# Minibinder mutations against a Gracilibacillus DinB superfamily protein

The binder covers a mostly helical surface on a DinB superfamily protein from Gracilibacillus. A nonpolar stretch along one target helix forms its centre, with histidines, charged side chains and exposed loop backbone around it. The binder, a 91-residue minibinder, meets this surface mainly through its second and fourth helices.

Target sequence: MKIIFDQYKMTRGLLFDSISPISKDLIDLKPPGFRNTIHWQVGHVLVIAEEVANFPHRSKSSLPDNYNELFARGTKPDDWSRNIPSIDQLILDLQDQLNRIENMSPKQVKERLTVPFDGIDRFEEFASLGIFHEAMHLGQILAMQRILTEDHTGYYDV

Starting binder sequence: MSRRALDLADAYLAADPDGRLRMATMLFFRAMALGPKGARMFRLIDDTLTEALRRAEPESERQIAVFRTAARIVFEDWKDSEEGFTEDDLR

Predicted starting complex, target first:
């Protein structure tokens, strides 16, 4: 149980450290080989991890109602219209969410998902899925940043 | 199966439940940080967990099976983000 919270804290901390130095000019660019952006990836991490934060009730959310339409699985930034939260706002939401995850009660984490997810119903199992998902997207964010800062887009500047 | 997958499976089976979580997390992170060609790393992850599951003692079987299921769910999420990803990358 403690390892789950320690791992979330470590992975989320690395996420914060990785996105903090990224220029705001880069976060909405689609790097070669990708269908989305760093901005979307950060929002997507938040929305998916919210299911862990609300265990055992996956469908509950403390996030603004429009975040699912912007960042849930199957969405893309090409479809965005209005009320897109800034990356700074998403970082604040991620900090709040981590605090909520770290303060989940023993009673809450001992329950089972009301509807098992692919045979997963225990908190440790569902949270492990969330940790793997976040680690994967952190890797993608770093790959996107590296591609964007290696001047691969220089032909489109002035 | 690659030698790297067999070595990783050995290390994975030797670890306790907490160590297996840390190893799996690091594998996902490192694999994807190398670039958009993460498909080979998905195969490495799947091969590793499949071999570990085949060899698992009864008391570790559920965790390893869940991790393989979780890895496959994460792979499906990932493939929507990268261009050129194909089902061949999962075989």
């Amino acid at each position: 149980m403690k390892i789950i919270f320690d791992q979330y804290k470590m992975t989320r901390g690395l996420l914060f450290d990785s996105i903090s130095p990224i220029s705001k000019d880069l976060i909405d660019l689609k790097p070669p080989g990708f269908r989305n952006t760093i901005h979307w990836q950060v929002g997507h991490v938040l929305v998916i991890a919210e299911e862990v934060a609300n265990f055992p009730h996956r469908s509950k959310s403390s996030l603004p109602d429009n975040y699912n339409e912007l960042f849930a699985r199957g969405t893309k930034p090409d479809d965005w219209s209005r009320n897109i939260p800034s990356i700074d706002q998403l970082i604040l939401d991620l900090q709040d969410q981590l605090n909520r995850i770290e303060n989940m009660s023993p009673k809450q984490v001992k329950e089972r998902l009301t509807v098992p997810f692919d045979g997963i119903d225990r908190f440790e199992e569902f949270a492990s899925l969330g940790i793997f998902h976040e680690a994967m997207h952190l890797g993608q964010i770093l790959a996107m940043q590296r591609i964007l800062t290696e001047d691969h887009t220089g032909y489109y500047d002035v | 199966m690659s030698r790297r997958a067999l070595d990783l499976a050995d290390a994975y089976l030797a670890a306790d439940p907490d160590g297996r979580l840390r190893m799996a997390t690091m594998l996902f992170f490192r694999a994807m940080a190398l670039g958009p060609k993460g498909a080979r790393m998905f195969r490495l992850i799947d091969d590793t967990l499949t071999e570990a599951l085949r060899r698992a003692e009864p008391e570790s079987e559920r965790q390893i099976a869940v991790f393989r299921t979780a890895a496959r769910i994460v792979f499906e999420d990932w493939k929507d983000s990268e261009e050129g990803f194909t089902e061949d990358d999962l075989r």

Every structure and every conclusion about binding here comes from computational prediction, not from measurement. Each candidate carries one mutation and is compared with the running best, initially the starting design.

1. Mutating arginine 22 to tryptophan, in helix 2, gives a large predicted loss. The arginine only grazes target Ile3 and Gln7, and with tryptophan the model cannot place the binder reliably. Such slight contacts do not explain so large an effect, although a bulky nonpolar ring may be hard to accommodate here.

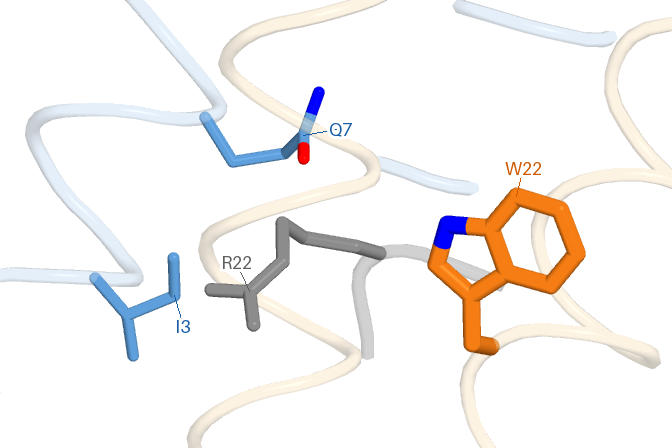
Arginine 22 to tryptophan near target Ile3 and Gln7, with the variant laid onto the earlier pose, the old side chain gray, the new one orange and target residues blue. Here and below, any dashes link polar atoms that lie close in one sampled model; a bond that most other predictions lack is treated as absent in the text.

2. With valine 66 to arginine, in helix 4, predicted binding is weaker. Valine rests against target Ile120 and Glu125. Arginine keeps the Glu125 contact and forms a salt bridge with target Glu124, but it leaves Ile120, and binder Arg62 loses its bridge to target Asp121. The new charge pair apparently does not repay these combined losses.

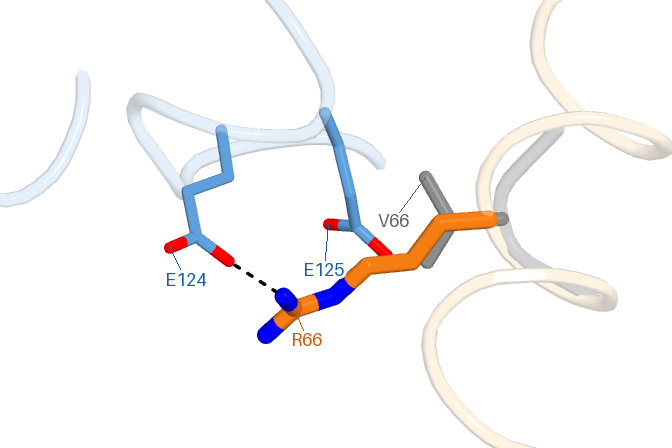
Valine 66 to arginine beside target Glu124 and Glu125, with the old binder laid onto the new pose.

3. Phenylalanine 28 to leucine, in helix 2, makes the modelled interaction stronger. Both side chains lie against target Phe132. Elsewhere, binder Ala33 reaches target Gly139, while binder Asp77 stops packing against target His133. The smaller leucine may let the helix settle closer while preserving the nonpolar contact. This candidate becomes the running best.

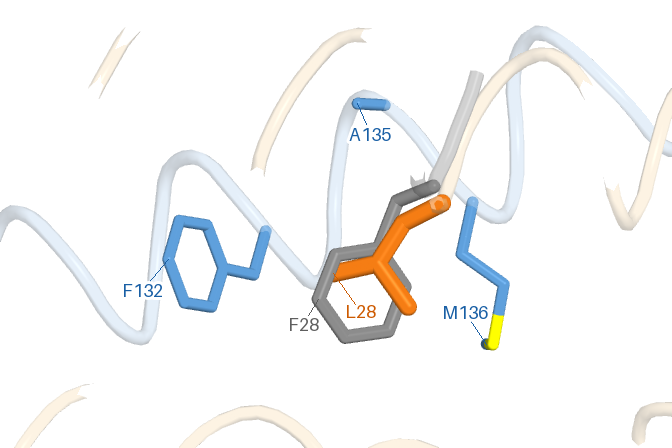
Phenylalanine 28 to leucine, with target Phe132, Ala135 and Met136.

4. Changing aspartate 77 to serine, in helix 4, leaves the candidate less likely to bind, by the model. In this comparison aspartate only brushes target Arg73, whereas serine hydrogen-bonds to it. Binder Arg62 also loses its salt bridge to target Asp121. A negative charge near Arg73 may be worth more than a neutral hydrogen bond.

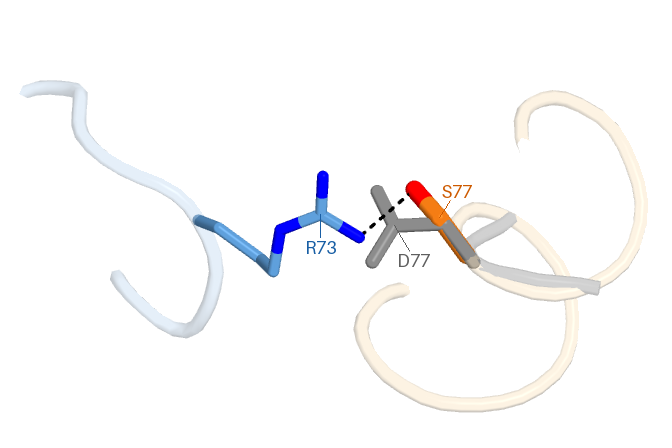
Aspartate 77 to serine beside target Arg73.

5. Alanine 24 to methionine, in helix 2, leaves predicted binding about the same. Either residue touches target Phe132, so the longer chain finds no new partner. Binder Asp77 regains packing against target His133 and binder Ser81 hydrogen-bonds to target Gln41, but binder Ala33 leaves target Gly139. Alanine is retained.

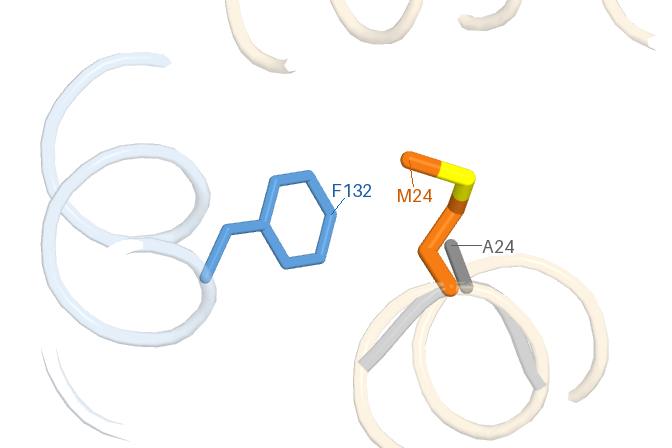
Alanine 24 to methionine beside target Phe132.

6. The candidate carrying phenylalanine 29 to tyrosine, in helix 2, is inferior by the score. Phenylalanine covers a nonpolar patch made of target Ala135, Leu138, Gly139 and Leu142, and tyrosine keeps all but Gly139. Its hydroxyl probably suits this patch poorly, since a polar group pays a price for leaving water. Added packing by binder Asp77 and Glu83 does not rescue the candidate.

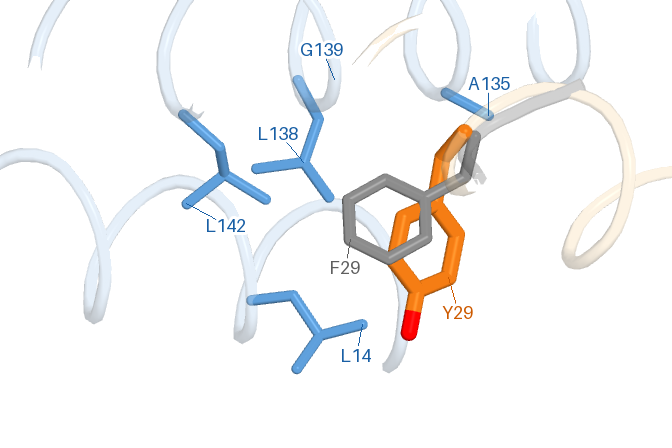
Phenylalanine 29 to tyrosine among target Leu14, Ala135, Leu138, Gly139 and Leu142.

7. A predicted loss follows from arginine 22 to leucine, in helix 2. Marginal contact with target Ile3 and Gln7 becomes equally marginal contact with target Gln7 and Met10. Binder Leu21 comes away from Ile3, and binder Ala33 from target Gly139. As both nonpolar replacements fare worse, arginine may help indirectly, perhaps by suiting a water-exposed edge.

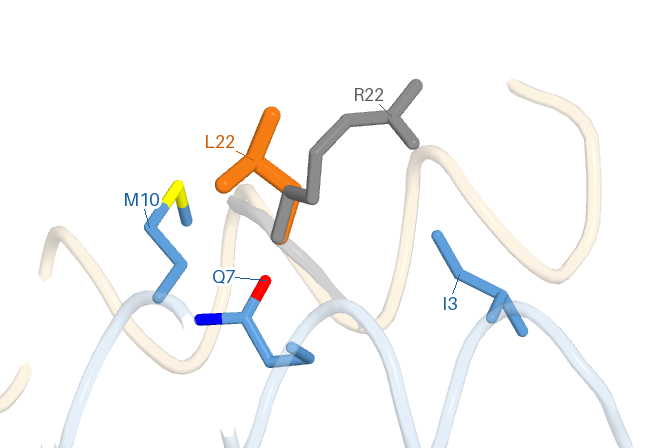
Arginine 22 to leucine near target Ile3, Gln7 and Met10.

8. The modelled interaction gets weaker with phenylalanine 29 to histidine, in helix 2. Histidine still meets target Ala135 and Leu138 and hydrogen-bonds to the backbone of target Gly139, but it gives up packing there and against target Leu142. Binder Leu21 also loses target Ile3. As with tyrosine, a more polar ring seems a poor match for this patch.

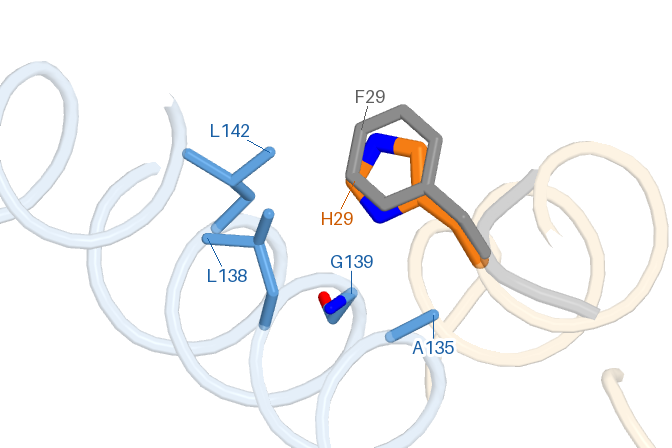
Phenylalanine 29 to histidine, with target Ala135, Leu138, Gly139 and Leu142.

9. Methionine 32 to phenylalanine, in helix 2, produces no clear predicted change. The ring lies against target Met136, Gly139 and Gln140, just as methionine does, while binder Trp78 loses contact with Met136. Exchanging one large nonpolar side chain for another appears to offer nothing here, and the mutation is set aside.

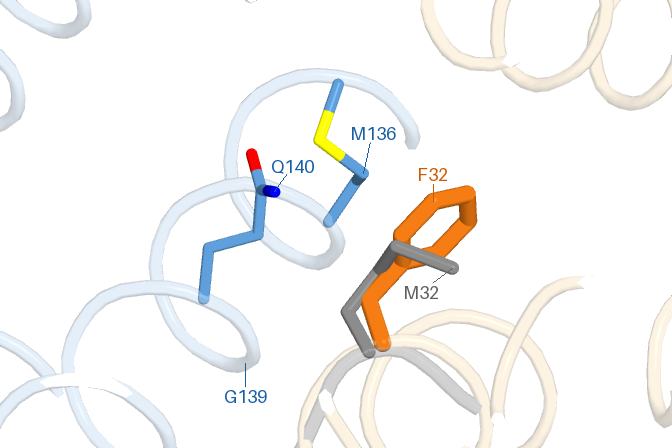
Methionine 32 to phenylalanine beside target Met136, Gly139 and Gln140.

10. Methionine 32 to glycine, in helix 2, makes the candidate more likely to bind, by the model. Side-chain packing against target Met136, Gly139 and Gln140 gives way to a hydrogen bond between the backbones of Gly32 and Gln140. Binder Thr25 now touches target Phe132, binder Asp77 packs against target His133, and the backbone of binder Glu76 bonds to target Arg73. Removing the side chain plausibly lets both helices approach more closely. This candidate, which also carries Leu28, becomes the running best.

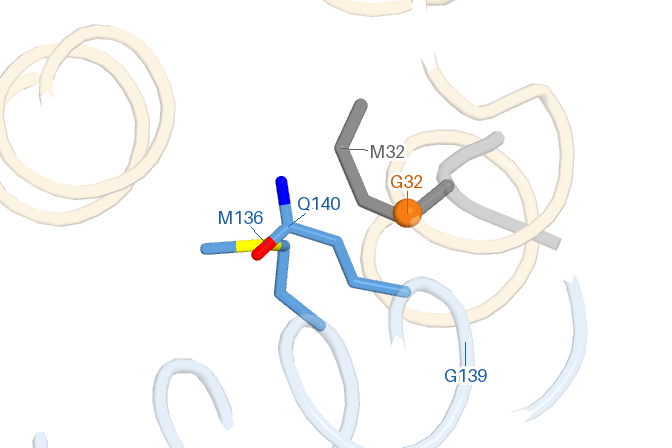
Methionine 32 to glycine beside target Met136, Gly139 and Gln140.

11. On this new background, valine 66 to arginine in helix 4 is about level by the score. Arginine now keeps both of valine's partners, target Ile120 and Glu125, adds a salt bridge to Glu125, and touches target Gly119 while bonding to its backbone. The preserved contacts may explain why the earlier penalty disappears, but valine stays.

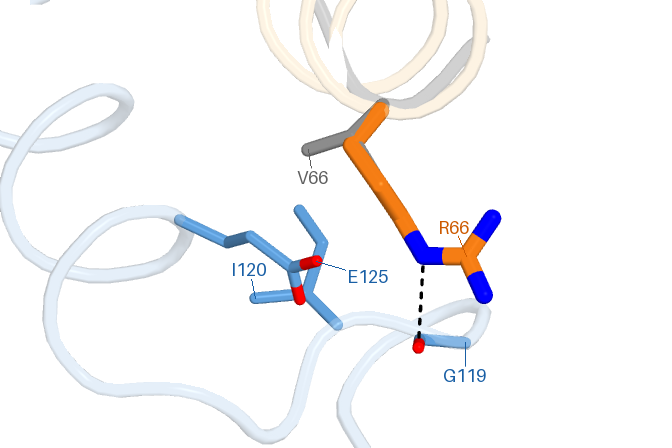
Valine 66 to arginine, with target Gly119, Ile120 and Glu125.

12. Predicted binding hardly moves with valine 74 to alanine, in helix 4. Valine sits against target Phe132, His133 and Met136, whereas alanine only skims Met136. Among other shifts, binder Ile73 leaves target Asp118, and binder Arg62 loses its bridge to target Asp121, so that bridge alone seems dispensable. The contacts do not explain this tolerance, and the running best stands.

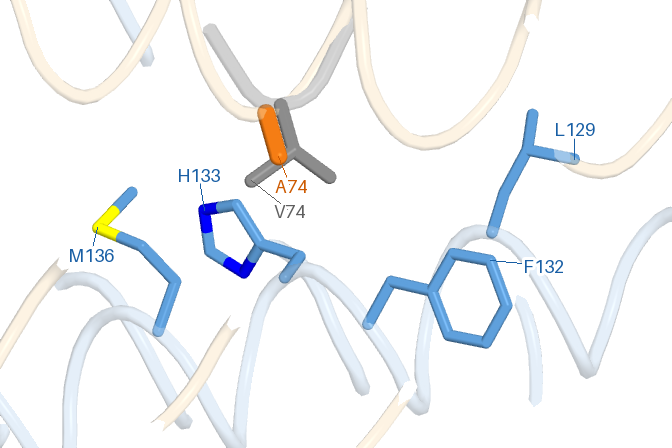
Valine 74 to alanine among target Leu129, Phe132, His133 and Met136.

13. Phenylalanine 67 to tryptophan, in helix 4, brings neither a predicted gain nor a loss. Both rings contact target Ser128 and Phe132. Binder Leu21 trades Ser128 for target Gln7, and binder Thr25 loses Phe132. The site seems to have room for the larger ring without rewarding it, and phenylalanine is kept.

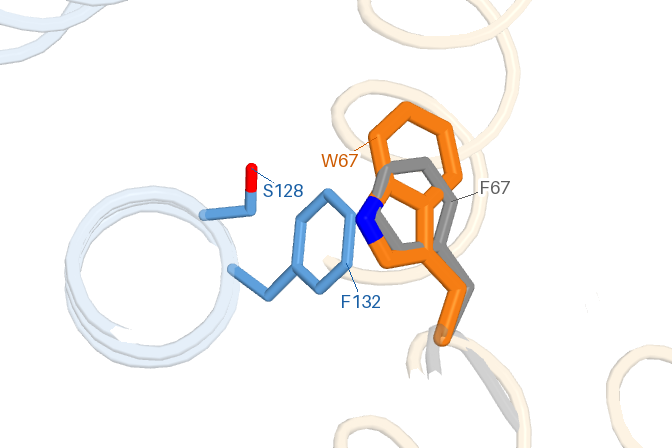
Phenylalanine 67 to tryptophan beside target Ser128 and Phe132.

14. After serine 81 to asparagine, at the end of helix 4, the modelled interaction is essentially unchanged. Asparagine preserves the backbone pairing with target Arg35 and the hydrogen bond to target Asn36, but not the one to target Gln41. Binder Gly32 gains a bond to target Gln140, while binder Trp78 leaves that residue and binder Asp77 loses its salt bridge to target Arg73. Serine remains.

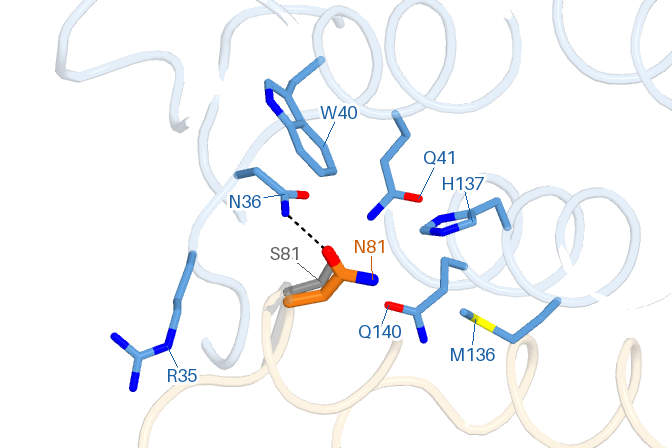
Serine 81 to asparagine, with target residues including Arg35, Asn36, Gln41 and Gln140.

15. With phenylalanine 29 to valine, in helix 2, the candidate is about as likely to bind, by the model. Valine holds target Ala135 and Leu138 but falls short of target Gly139 and Leu142. Binder Leu21, Thr25 and Pro36 each shed some packing, and the backbone of binder Lys79 bonds to target Arg35. Nonpolar character may matter more here than size, though tyrosine and histidine are judged on a background without Gly32. Valine is not carried forward.

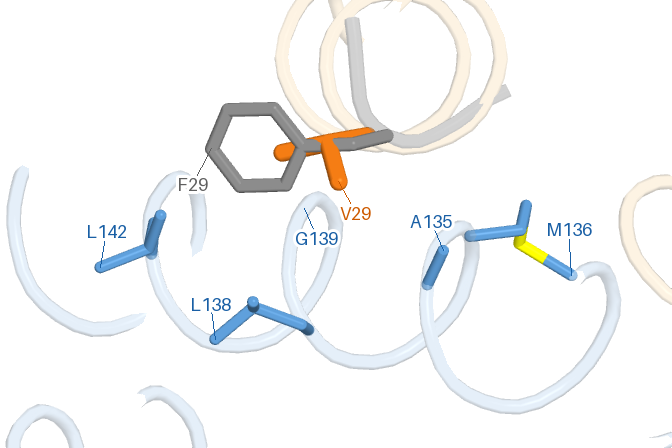
Phenylalanine 29 to valine among target Ala135, Met136, Leu138, Gly139 and Leu142.

16. Valine 74 to leucine, in helix 4, roughly ties with the running best by the score. Leucine keeps target Phe132 and His133 and exchanges target Met136 for Leu129. Binder Phe42 and Asp77 take up contact with Met136, although Asp77 loses its packing against target His44 and its bridge to target Arg73. The position appears to accept both smaller and larger aliphatic residues, and valine stays.

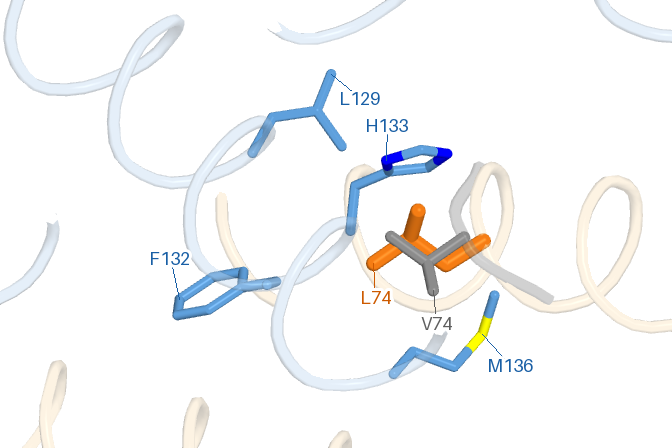
Valine 74 to leucine among target Leu129, Phe132, His133 and Met136.

17. Serine 81 to histidine, at the end of helix 4, has little effect on predicted binding. Hydrogen bonds to target Asn36 and Gln41 are replaced by packing against target Trp40 and Arg73, while binder Thr25 and Asp77 lose some contact. The backbone bond to target Arg35 survives, as it does with asparagine, which may account for the tolerance. The running best is unchanged.

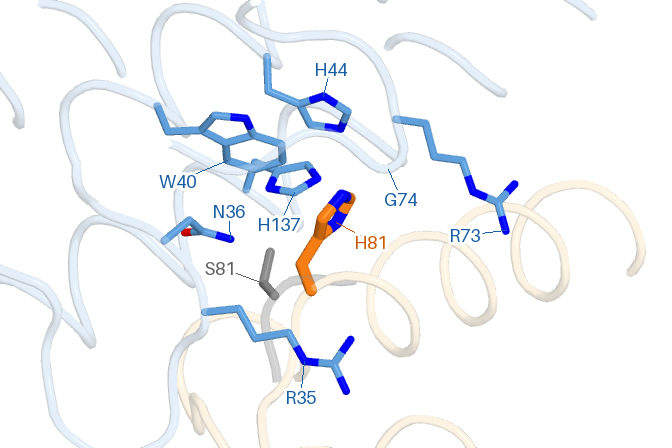
Serine 81 to histidine, with target residues including Arg35, Asn36, Trp40 and Arg73.

18. The modelled interaction holds steady with glutamate 83 to methionine, in the loop after helix 4. Both residues touch target Gly33 and pair with its backbone. Methionine also lies along target Phe34 and Arg35, and the backbone of binder Lys79 bonds to Arg35. These additions may be too peripheral to matter, and the mutation is not kept.

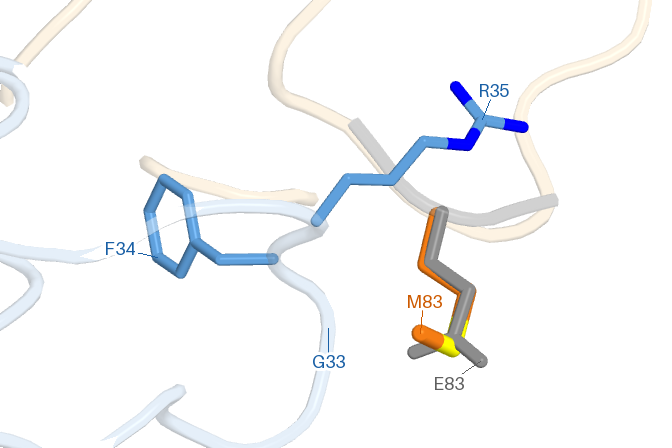
Glutamate 83 to methionine beside target Gly33, Phe34 and Arg35.

The best design overall is candidate 10, which combines phenylalanine 28 to leucine with methionine 32 to glycine. It is far superior to the starting design by the score, and its interface is predicted with confidence.

Final binder sequence: MSRRALDLADAYLAADPDGRLRMATMLLFRAGALGPKGARMFRLIDDTLTEALRRAEPESERQIAVFRTAARIVFEDWKDSEEGFTEDDLR

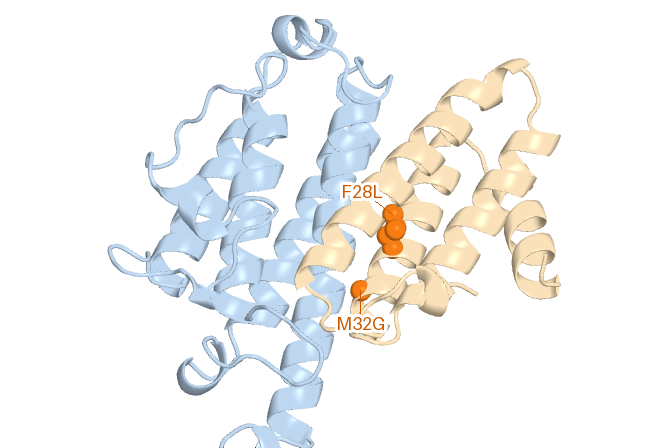
The final complex, with the target pale blue, the binder pale orange and the mutated positions, Leu28 and Gly32, as orange spheres.

The predictions favor a binder that surrounds target Phe132 with a largely nonpolar face, supplied here by Leu21, Ala24, Thr25 and Leu28 in helix 2 and Phe67, Ala70 and Val74 in helix 4. A close fit seems to count for more than bulk. Leucine is preferred to phenylalanine at binder position 28 and glycine to methionine at 32, while larger side chains at 24, 67 and 74 add nothing. Position 29 is best kept nonpolar against target Ala135 and Leu138, with phenylalanine or valine both acceptable.

Around this core, the predictions favor keeping the binder's Arg22, despite its scant contact, and its Asp77, which in the final model pairs with target Arg73 and hydrogen-bonds to target His44, His133 and His137. Binder positions 81 and 83 hold the target loop at Arg35 and Gly33 through backbone bonds and tolerate the side chains tried. The binder substitutions to avoid, by the model, are large nonpolar residues at 22, polar rings at 29 and serine at 77, while arginine at 66 is at best no better than valine.